Q: What surface does the binder cover on this target, a Crp/Fnr family transcriptional regulator from Bacteroidota?

The target sequence is MDNYQSAIVSQCLSDLGNELLQEIITHGVIKSFDTDEFVIKQGQLIKHLPIVLEGILKVFSDEDNYQFLLYYIHPGATCIFSFAHFFGEKKLAFSGTAEMASSVLLIPVQKAREWMIKYPVFSAMILKEYEKHYYDLLETTKQLLCYNLEERILQYLQTKAAITGDTLLAISHRTIASDLATSREAISRVMRKLEKDNKIQQSGRKIQLLAGR

The starting minibinder is MKKIIRKLQRFLKVLKRLLKAFEDSGKDDDDHQWKISMLKILIFKAEQMIEDAKDIYDFLVEHLGEDFVDELDN

Here is the predicted structure of the unmutated complex.
């Protein structure tokens, strides 16, 4: 791990203390991921715990006919639905892709298990992440039950704009349909209604989220 | 860790009651069927989370003792 990479790790994970940070620098590997590239894939056995250093990961459930977007992982966090990483025997329950160009720290699961025992700050961090993602799952369930498709599409676009920092979104109806686990035809119908209602403007493969609420 | 397992178990009970209510309603429109399908996915994933949380708890108790692990919940 070079000096630039080590500085990112130390800045991102500064609360873990110097001894654990040195272990992370020694045993961890940083890998770059392009937009839409898989970091973890449902059904696979993988040997590393991922921690996001830069960028954002999208976490979703792959189903036979649908994808189900669950939440996003920001720098300093990991996906707790992948706790199979700690034991190495279980298949991943969820997939994760890079939402944008991302840098991910990959920790060997054997080292992560050692650190859970040896470093209370590491086990506390993991348990805190577990609880945070429980609340993320509650929010996802609330969205599913309390909002119709039009409301879910608008909230989805607003979340994407917040993540990218740009209200002009380069996203297809096919991708929206996949992320919201519905048909492309249903998305297209609702997108036309949102455009008629002046909530969005569509041009080619670009969607402009309009601020006039 | 015991605290988060209890939260997940209560959440799972709520999801199962919701699924039963949606199934018993007799509605057949696409939105209703979509919600049933997604509830089934959420139930499955909540069950996975509970199983994983129990495995982590057992691992930590085996190596650190129950009192120490319970203190981490605070």
């Amino acid at each position: 791990m070079d000096n630039y990479q080590s500085a990112i790790v130390s800045q991102c994970l500064s609360d873990l203390g110097n001894e654990l940070l040195q272990e992370i620098i020694t045993h961890g590997v940083i890998k770059s991921f392009d937009t839409d590239e898989f970091v973890i894939k449902q059904g696979q056995l993988i040997k590393h715990l991922p921690i996001v250093l830069e960028g954002i990961l999208k976490v979703f459930s792959d189903e036979d006919n649908y994808q189900f977007l669950l939440y996003y992982i920001h720098p300093g966090a990991t996906c707790i639905f992948s706790f199979a990483h700690f034991f190495g025997e279980k298949k991943l329950a969820f997939s994760g892709t890079a939402e944008m160009a991302s840098s991910v720290l990959l920790i060997p699961v054997q080292k992560a298990r050692e650190w859970m025992i040896k470093y209370p700050v590491f086990s506390a961090m993991i348990l805190k992440e577990y609880e945070k993602h429980y609340y993320d799952l509650l929010e996802t369930t609330k969205q599913l039950l309390c909002y119709n498709l039009e409301e879910r599409i608008l909230q989805y676009l607003q979340t994407k704009a917040a993540i990218t920092g740009d209200t002009l979104l380069a996203i297809s109806h096919r991708t929206i349909a996949s992320d919201l686990a519905t048909s492309r035809e249903a998305i297209s119908r609702v997108m036309r209604k949102l455009e008629k209602d002046n909530k969005i403007q569509q041009s080619g493969r670009k969607i402009q989220l309009l601020a006039g609420r | 860790m015991k605290k988060i397992i209890r939260k997940l178990q209560r959440f799972l009970k709520v999801l199962k009651r919701l699924l039963k209510a949606f199934e018993d309603s007799g509605k057949d429109d696409d939105d209703h069927q979509w919600k049933i399908s997604m509830l089934k996915i959420l139930i499955f994933k909540a069950e996975q989370m509970i199983e994983d949380a129990k495995d982590i708890y057992d691992f930590l108790v085996e190596h650190l003792g129950e009192d120490f692990v319970d203190e981490l919940d605070n």

A: It covers a long, largely hydrophobic helical face, from target Leu127 to Leu145, along with neighboring strands, loops and helices. The structures are predictions, and every change in binding is computed from them rather than measured.

Q: The first trial changes binder Leu8 to Met. What happens?

A: Predicted stability is essentially unchanged. Both hydrophobic side chains rest against target Tyr130 and Tyr134. The starting sequence remains the working design, which only a stabilizing trial replaces.

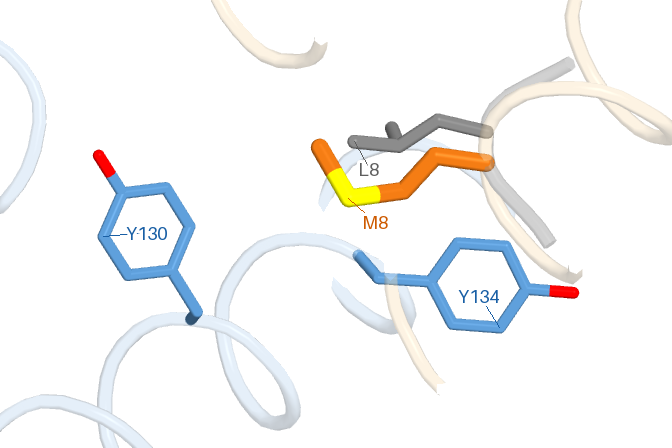
Leu8 to Met beside Tyr130 and Tyr134, with the old side chain gray, the new one orange and target residues blue. These views use one predicted model apiece and draw its polar contacts as dashes; the description keeps to bonds found in a majority of the models.

Q: What about Phe11 to Trp with Leu42 to Phe?

A: The pair is predicted to destabilize the complex. Trp11 hydrogen-bonds to target Thr141 but gives up Tyr134 and Leu138, while Phe42 trades target Phe68 and Thr141 for Thr140. The larger rings may fit poorly, though either could be responsible.

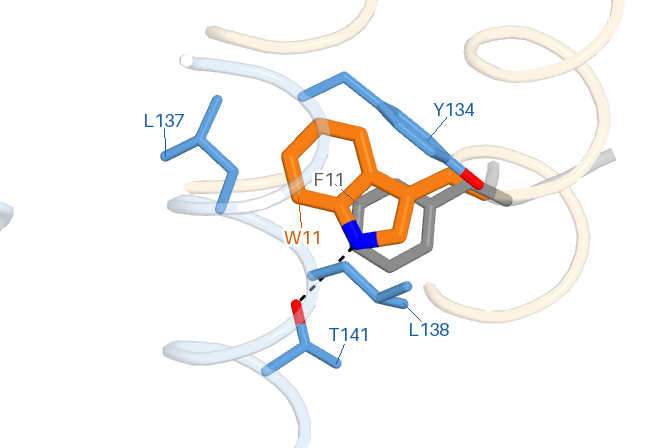
Phe11 to Trp with target Tyr134, Leu137, Leu138 and Thr141.

Q: And Phe11 to Tyr with Ala53 to Val?

A: The prediction hardly moves. Tyr11 keeps the ring's hydrophobic contacts and adds hydrogen bonds to target Thr141 and the Leu137 backbone, while Val53 still meets target Tyr130. Hydrogen bonds lost elsewhere may offset the gain.

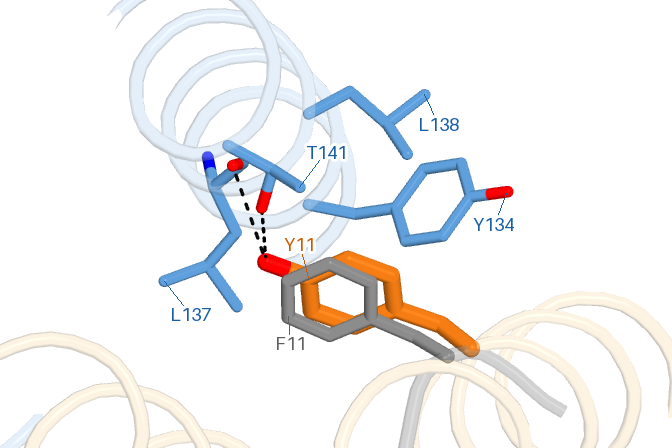
Phe11 to Tyr with target Tyr134, Leu137, Leu138 and Thr141.

Q: How does Leu60 to Phe fare?

A: It is predicted to destabilize the complex. The ring keeps target Met116 and reaches Ser123, but binder Lys7 loses its hydrogen bond to target Tyr135. Perhaps the added bulk shifts the binder.

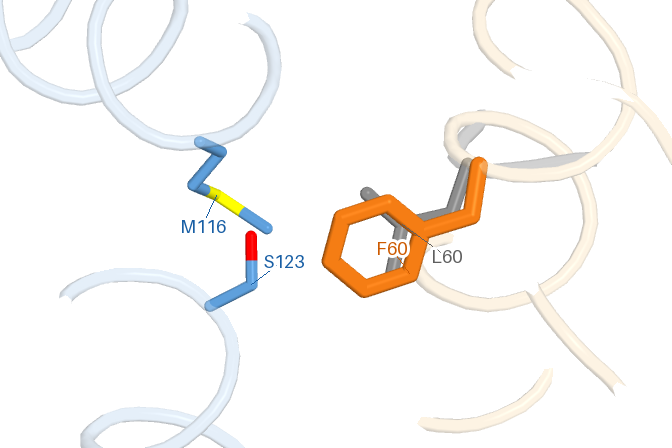
Leu60 to Phe beside target Met116 and Ser123.

Q: What do Ile4 to Val and His63 to Asn do?

A: They leave predicted stability about level. The shorter Val4 holds target Tyr130 and Glu131 but loses Tyr134, and Asn63 touches target Ile117 as histidine does.

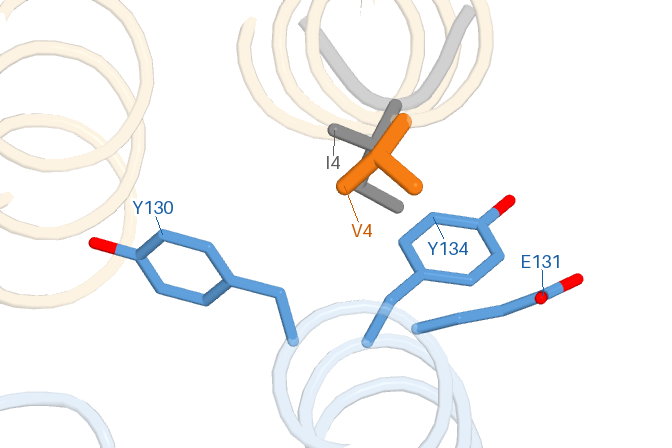
Ile4 to Val with target Tyr130, Glu131 and Tyr134.

Q: What about Met49 to Arg with Glu51 to Asp?

A: Together they are predicted to destabilize the complex. Met49 nestles among target Phe81, Tyr130 and Leu137, whereas arginine turns to His133 and hydrogen-bonds to Tyr71. Residue 51 only grazes target Lys90 either way, so a charge in methionine's hydrophobic site is the likelier cause.

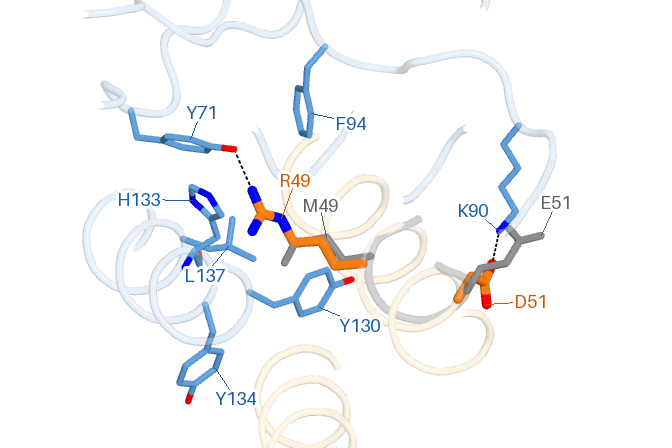
Met49 to Arg and Glu51 to Asp near target Tyr71, Lys90, Tyr130, His133 and Leu137.

Q: And Leu15 to Gln?

A: This is predicted to stabilize the complex, and it joins the working design. Leucine only brushes target Thr141, while glutamine's amide hydrogen-bonds to it. Binder Ile4, Leu42 and Ile56 also gain contacts as Lys7 loses its polar ones, so the benefit may involve a broader resettling.

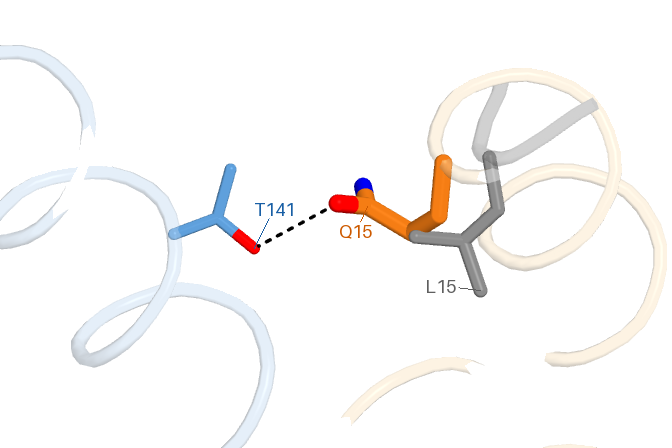
Leu15 to Gln beside target Thr141.

Q: What happens with Phe44 to Val?

A: It is predicted to destabilize the complex severely. Phenylalanine makes only faint contact with target Ser61, and valine has no lasting partner, which hardly explains so large an effect. Valine's weak helix preference might contribute.

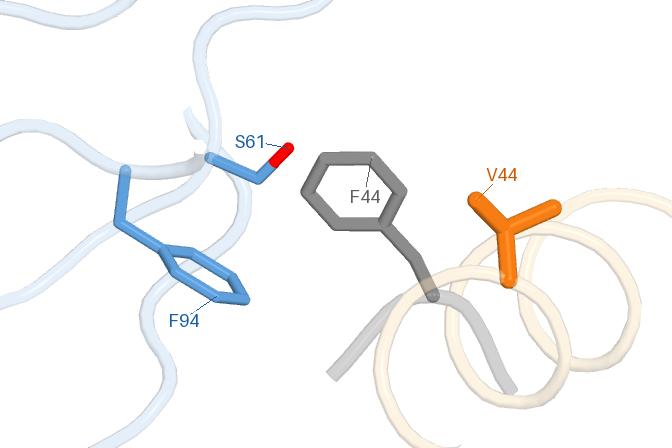
Phe44 to Val near target Ser61 and Phe94.

Q: What about Lys7 to Ile with Phe59 to Asp?

A: These are predicted to destabilize the complex greatly, and the binder can no longer be placed reliably. Beforehand, Lys7 lies against target Tyr134, and Phe59 against Phe87, Met116 and Ile117. Aspartate plausibly suits that oily patch badly, but neither mutation is tested alone.

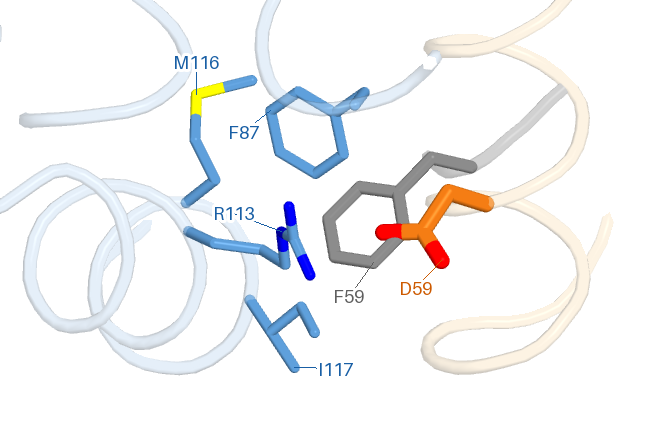
Phe59 to Asp with target Phe87, Arg113, Met116 and Ile117.

Q: How do Phe11 to Leu and Leu42 to Lys fare?

A: The pair is predicted to stabilize the complex, and both are carried forward. Leu11 keeps target Leu137 and Leu138 and adds Tyr134. Where Leu42 meets only target Thr140, lysine also lies along Leu137, Thr141 and Leu144 and hydrogen-bonds to Thr140. Its long chain and polar tip seem suited to this mixed surface, though the credit cannot be divided.

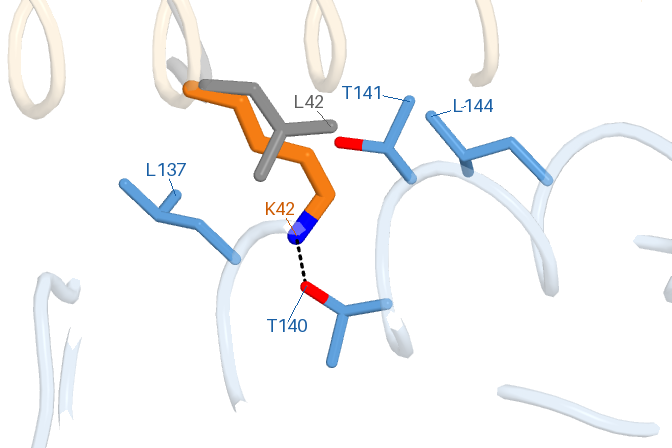
Leu42 to Lys with target Leu137, Thr140, Thr141 and Leu144.

Q: And Lys45 to Gln with Asp52 to Asn?

A: Predicted stability stays much the same. Gln45 keeps target Phe81 but loses Leu137 and the hydrogen bond to His133. Asn52 still touches target Ala84 without the salt bridge to Lys90. Neither charge appears essential.

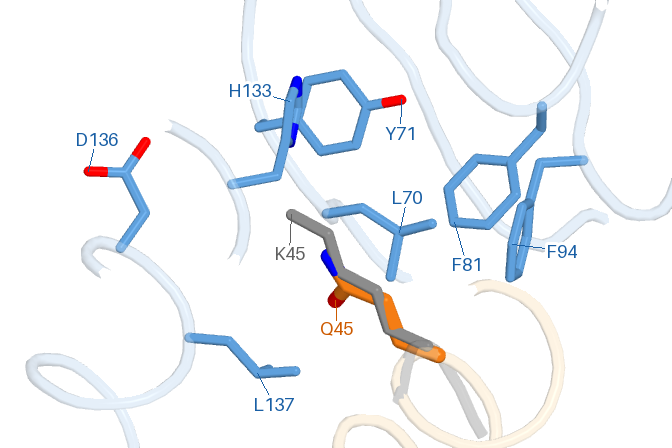
Lys45 to Gln near target Phe81, His133 and Leu137.

Q: What about Ile4 to Val with Leu11 to Ala?

A: This combination is predicted to destabilize the complex. Val4 again loses target Tyr134, and Ala11 cannot reach Leu137 or Leu138. Since Val4 is tolerated in an earlier pairing, the space left by alanine is the stronger suspect.

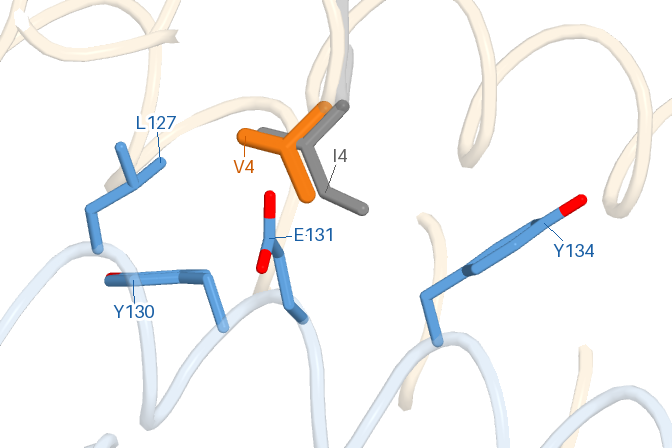
Ile4 to Val with target Leu127, Tyr130, Glu131 and Tyr134.

Q: And Leu11 to Phe with Lys45 to Ala?

A: They are predicted to destabilize the complex. Phe11 loses target Tyr134. Ala45 touches target Phe81 and Phe94 but gives up His133 and Leu137. Glutamine sheds those same partners without penalty, so alanine's small size or the restored ring may matter more.

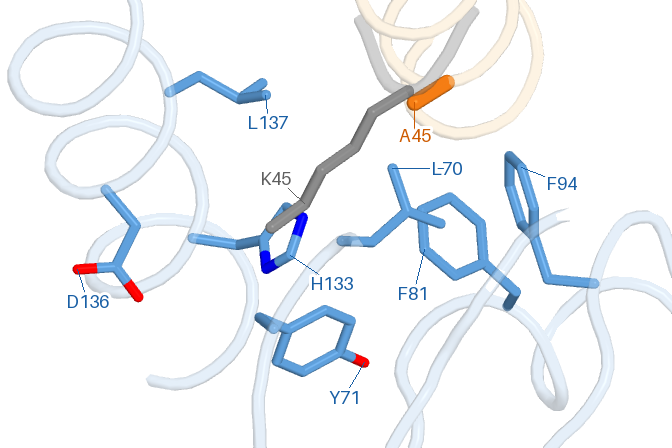
Lys45 to Ala near target Phe81, Phe94, His133 and Leu137.

Q: What do Lys7 to Phe and Asp30 to Leu do?

A: They make little predicted difference. Phe7 stays against target Tyr134 without the hydrogen bond to Tyr135, and Leu30 replaces a salt bridge to target Arg189 with nonpolar contact. Both polar links seem dispensable.

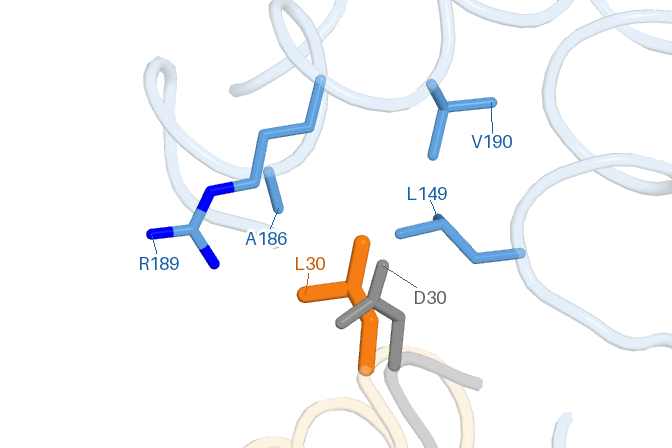
Asp30 to Leu near target Ala186 and Arg189.

Q: How about Gln15 to Thr with Trp34 to Tyr?

A: The predicted effect is neutral. The shorter Thr15 loses the hydrogen bond to target Thr141. Tyr34 retains target Leu144, Leu149 and Arg152, but drops Asn148 and the hydrogen bond to the Leu180 backbone. Gln15's bond is apparently not required here.

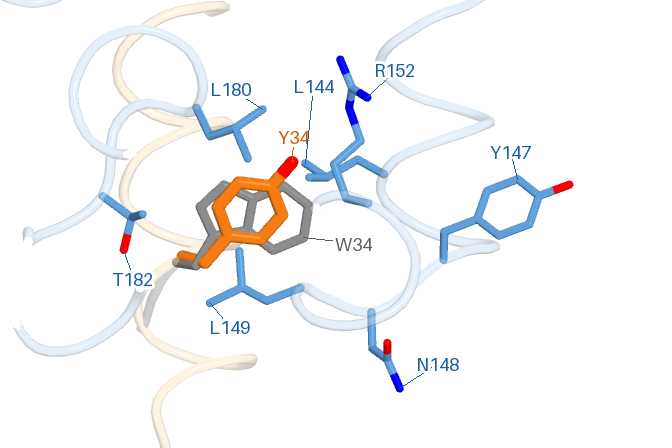
Trp34 to Tyr with target Leu144, Asn148, Leu149, Arg152 and Leu180.

Q: And Gln15 to Phe with Asp73 to Asn?

A: No clear change is predicted. Phe15 exchanges the hydrogen bond for contact with target Leu137 and Thr140, perhaps an even trade, and Asn73 settles closer to target Leu127.

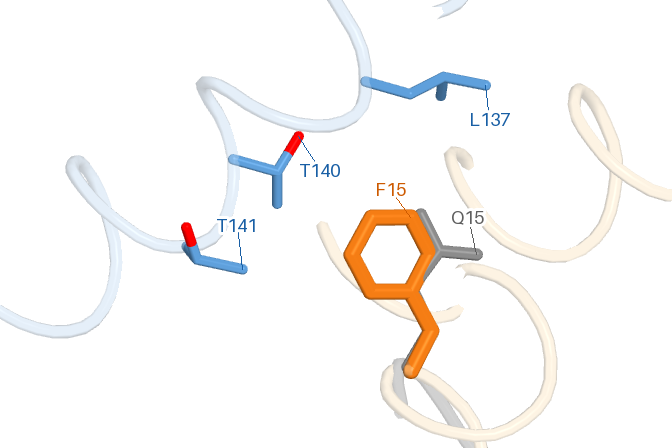
Gln15 to Phe with target Leu137, Thr140 and Thr141.

Q: What happens with Trp34 to Asn and Phe44 to Met?

A: They are predicted to stabilize the complex, and both enter the working design. Asn34 gives up target Leu144 and Asn148, keeps Leu149 and the Leu180 backbone bond, touches Thr182 and hydrogen-bonds to Arg152. Binder Asp31 gains a salt bridge to that arginine, perhaps using room the tryptophan vacates. Residue 44 moves from target Phe68 and Leu70, its partners by this stage, to Phe94. Either mutation could drive the gain.

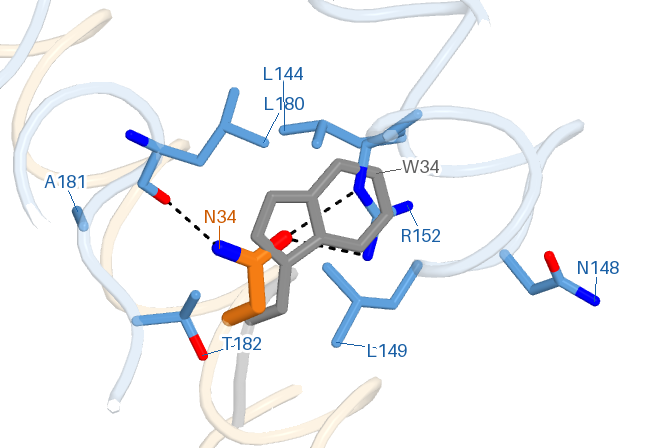
Trp34 to Asn with target Leu149, Arg152, Leu180 and Thr182.

Q: Which design is best overall?

A: The one combining Phe11 to Leu, Leu15 to Gln, Trp34 to Asn, Leu42 to Lys and Phe44 to Met. Its complex is confidently modelled and predicted to be far more stable than the starting one.

Its sequence is MKKIIRKLQRLLKVQKRLLKAFEDSGKDDDDHQNKISMLKIKIMKAEQMIEDAKDIYDFLVEHLGEDFVDELDN

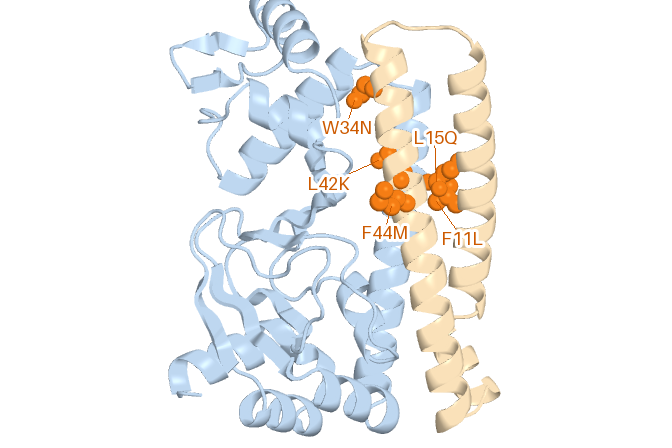
The final complex, with the target pale blue, the binder pale orange and the changed side chains as orange spheres.

Q: What does this target want from a binder?

A: The predictions favor hydrophobic side chains along its central helix: binder Ile4, Leu8 and Met49 around target Tyr130 and Tyr134, and a medium-sized Leu11 against Leu137 and Leu138. Binder Phe59 and Leu60 cover the patch at target Met116 and Ile117, and position 44 appears to need a long or large nonpolar residue.

Polar groups are favored where they have partners: binder Lys42 at target Thr140, Asp31 and Asn34 at Arg152, and Gln15 at Thr141, although position 15 accepts alternatives. Binder position 45 takes lysine or glutamine.

The clearest things to avoid in the binder are valine at 44 and phenylalanine at 60, each tested alone. Paired mutations also argue, less firmly, against charge at 49 or 59, alanine at 11 or 45, and larger rings at 11 and 42 together.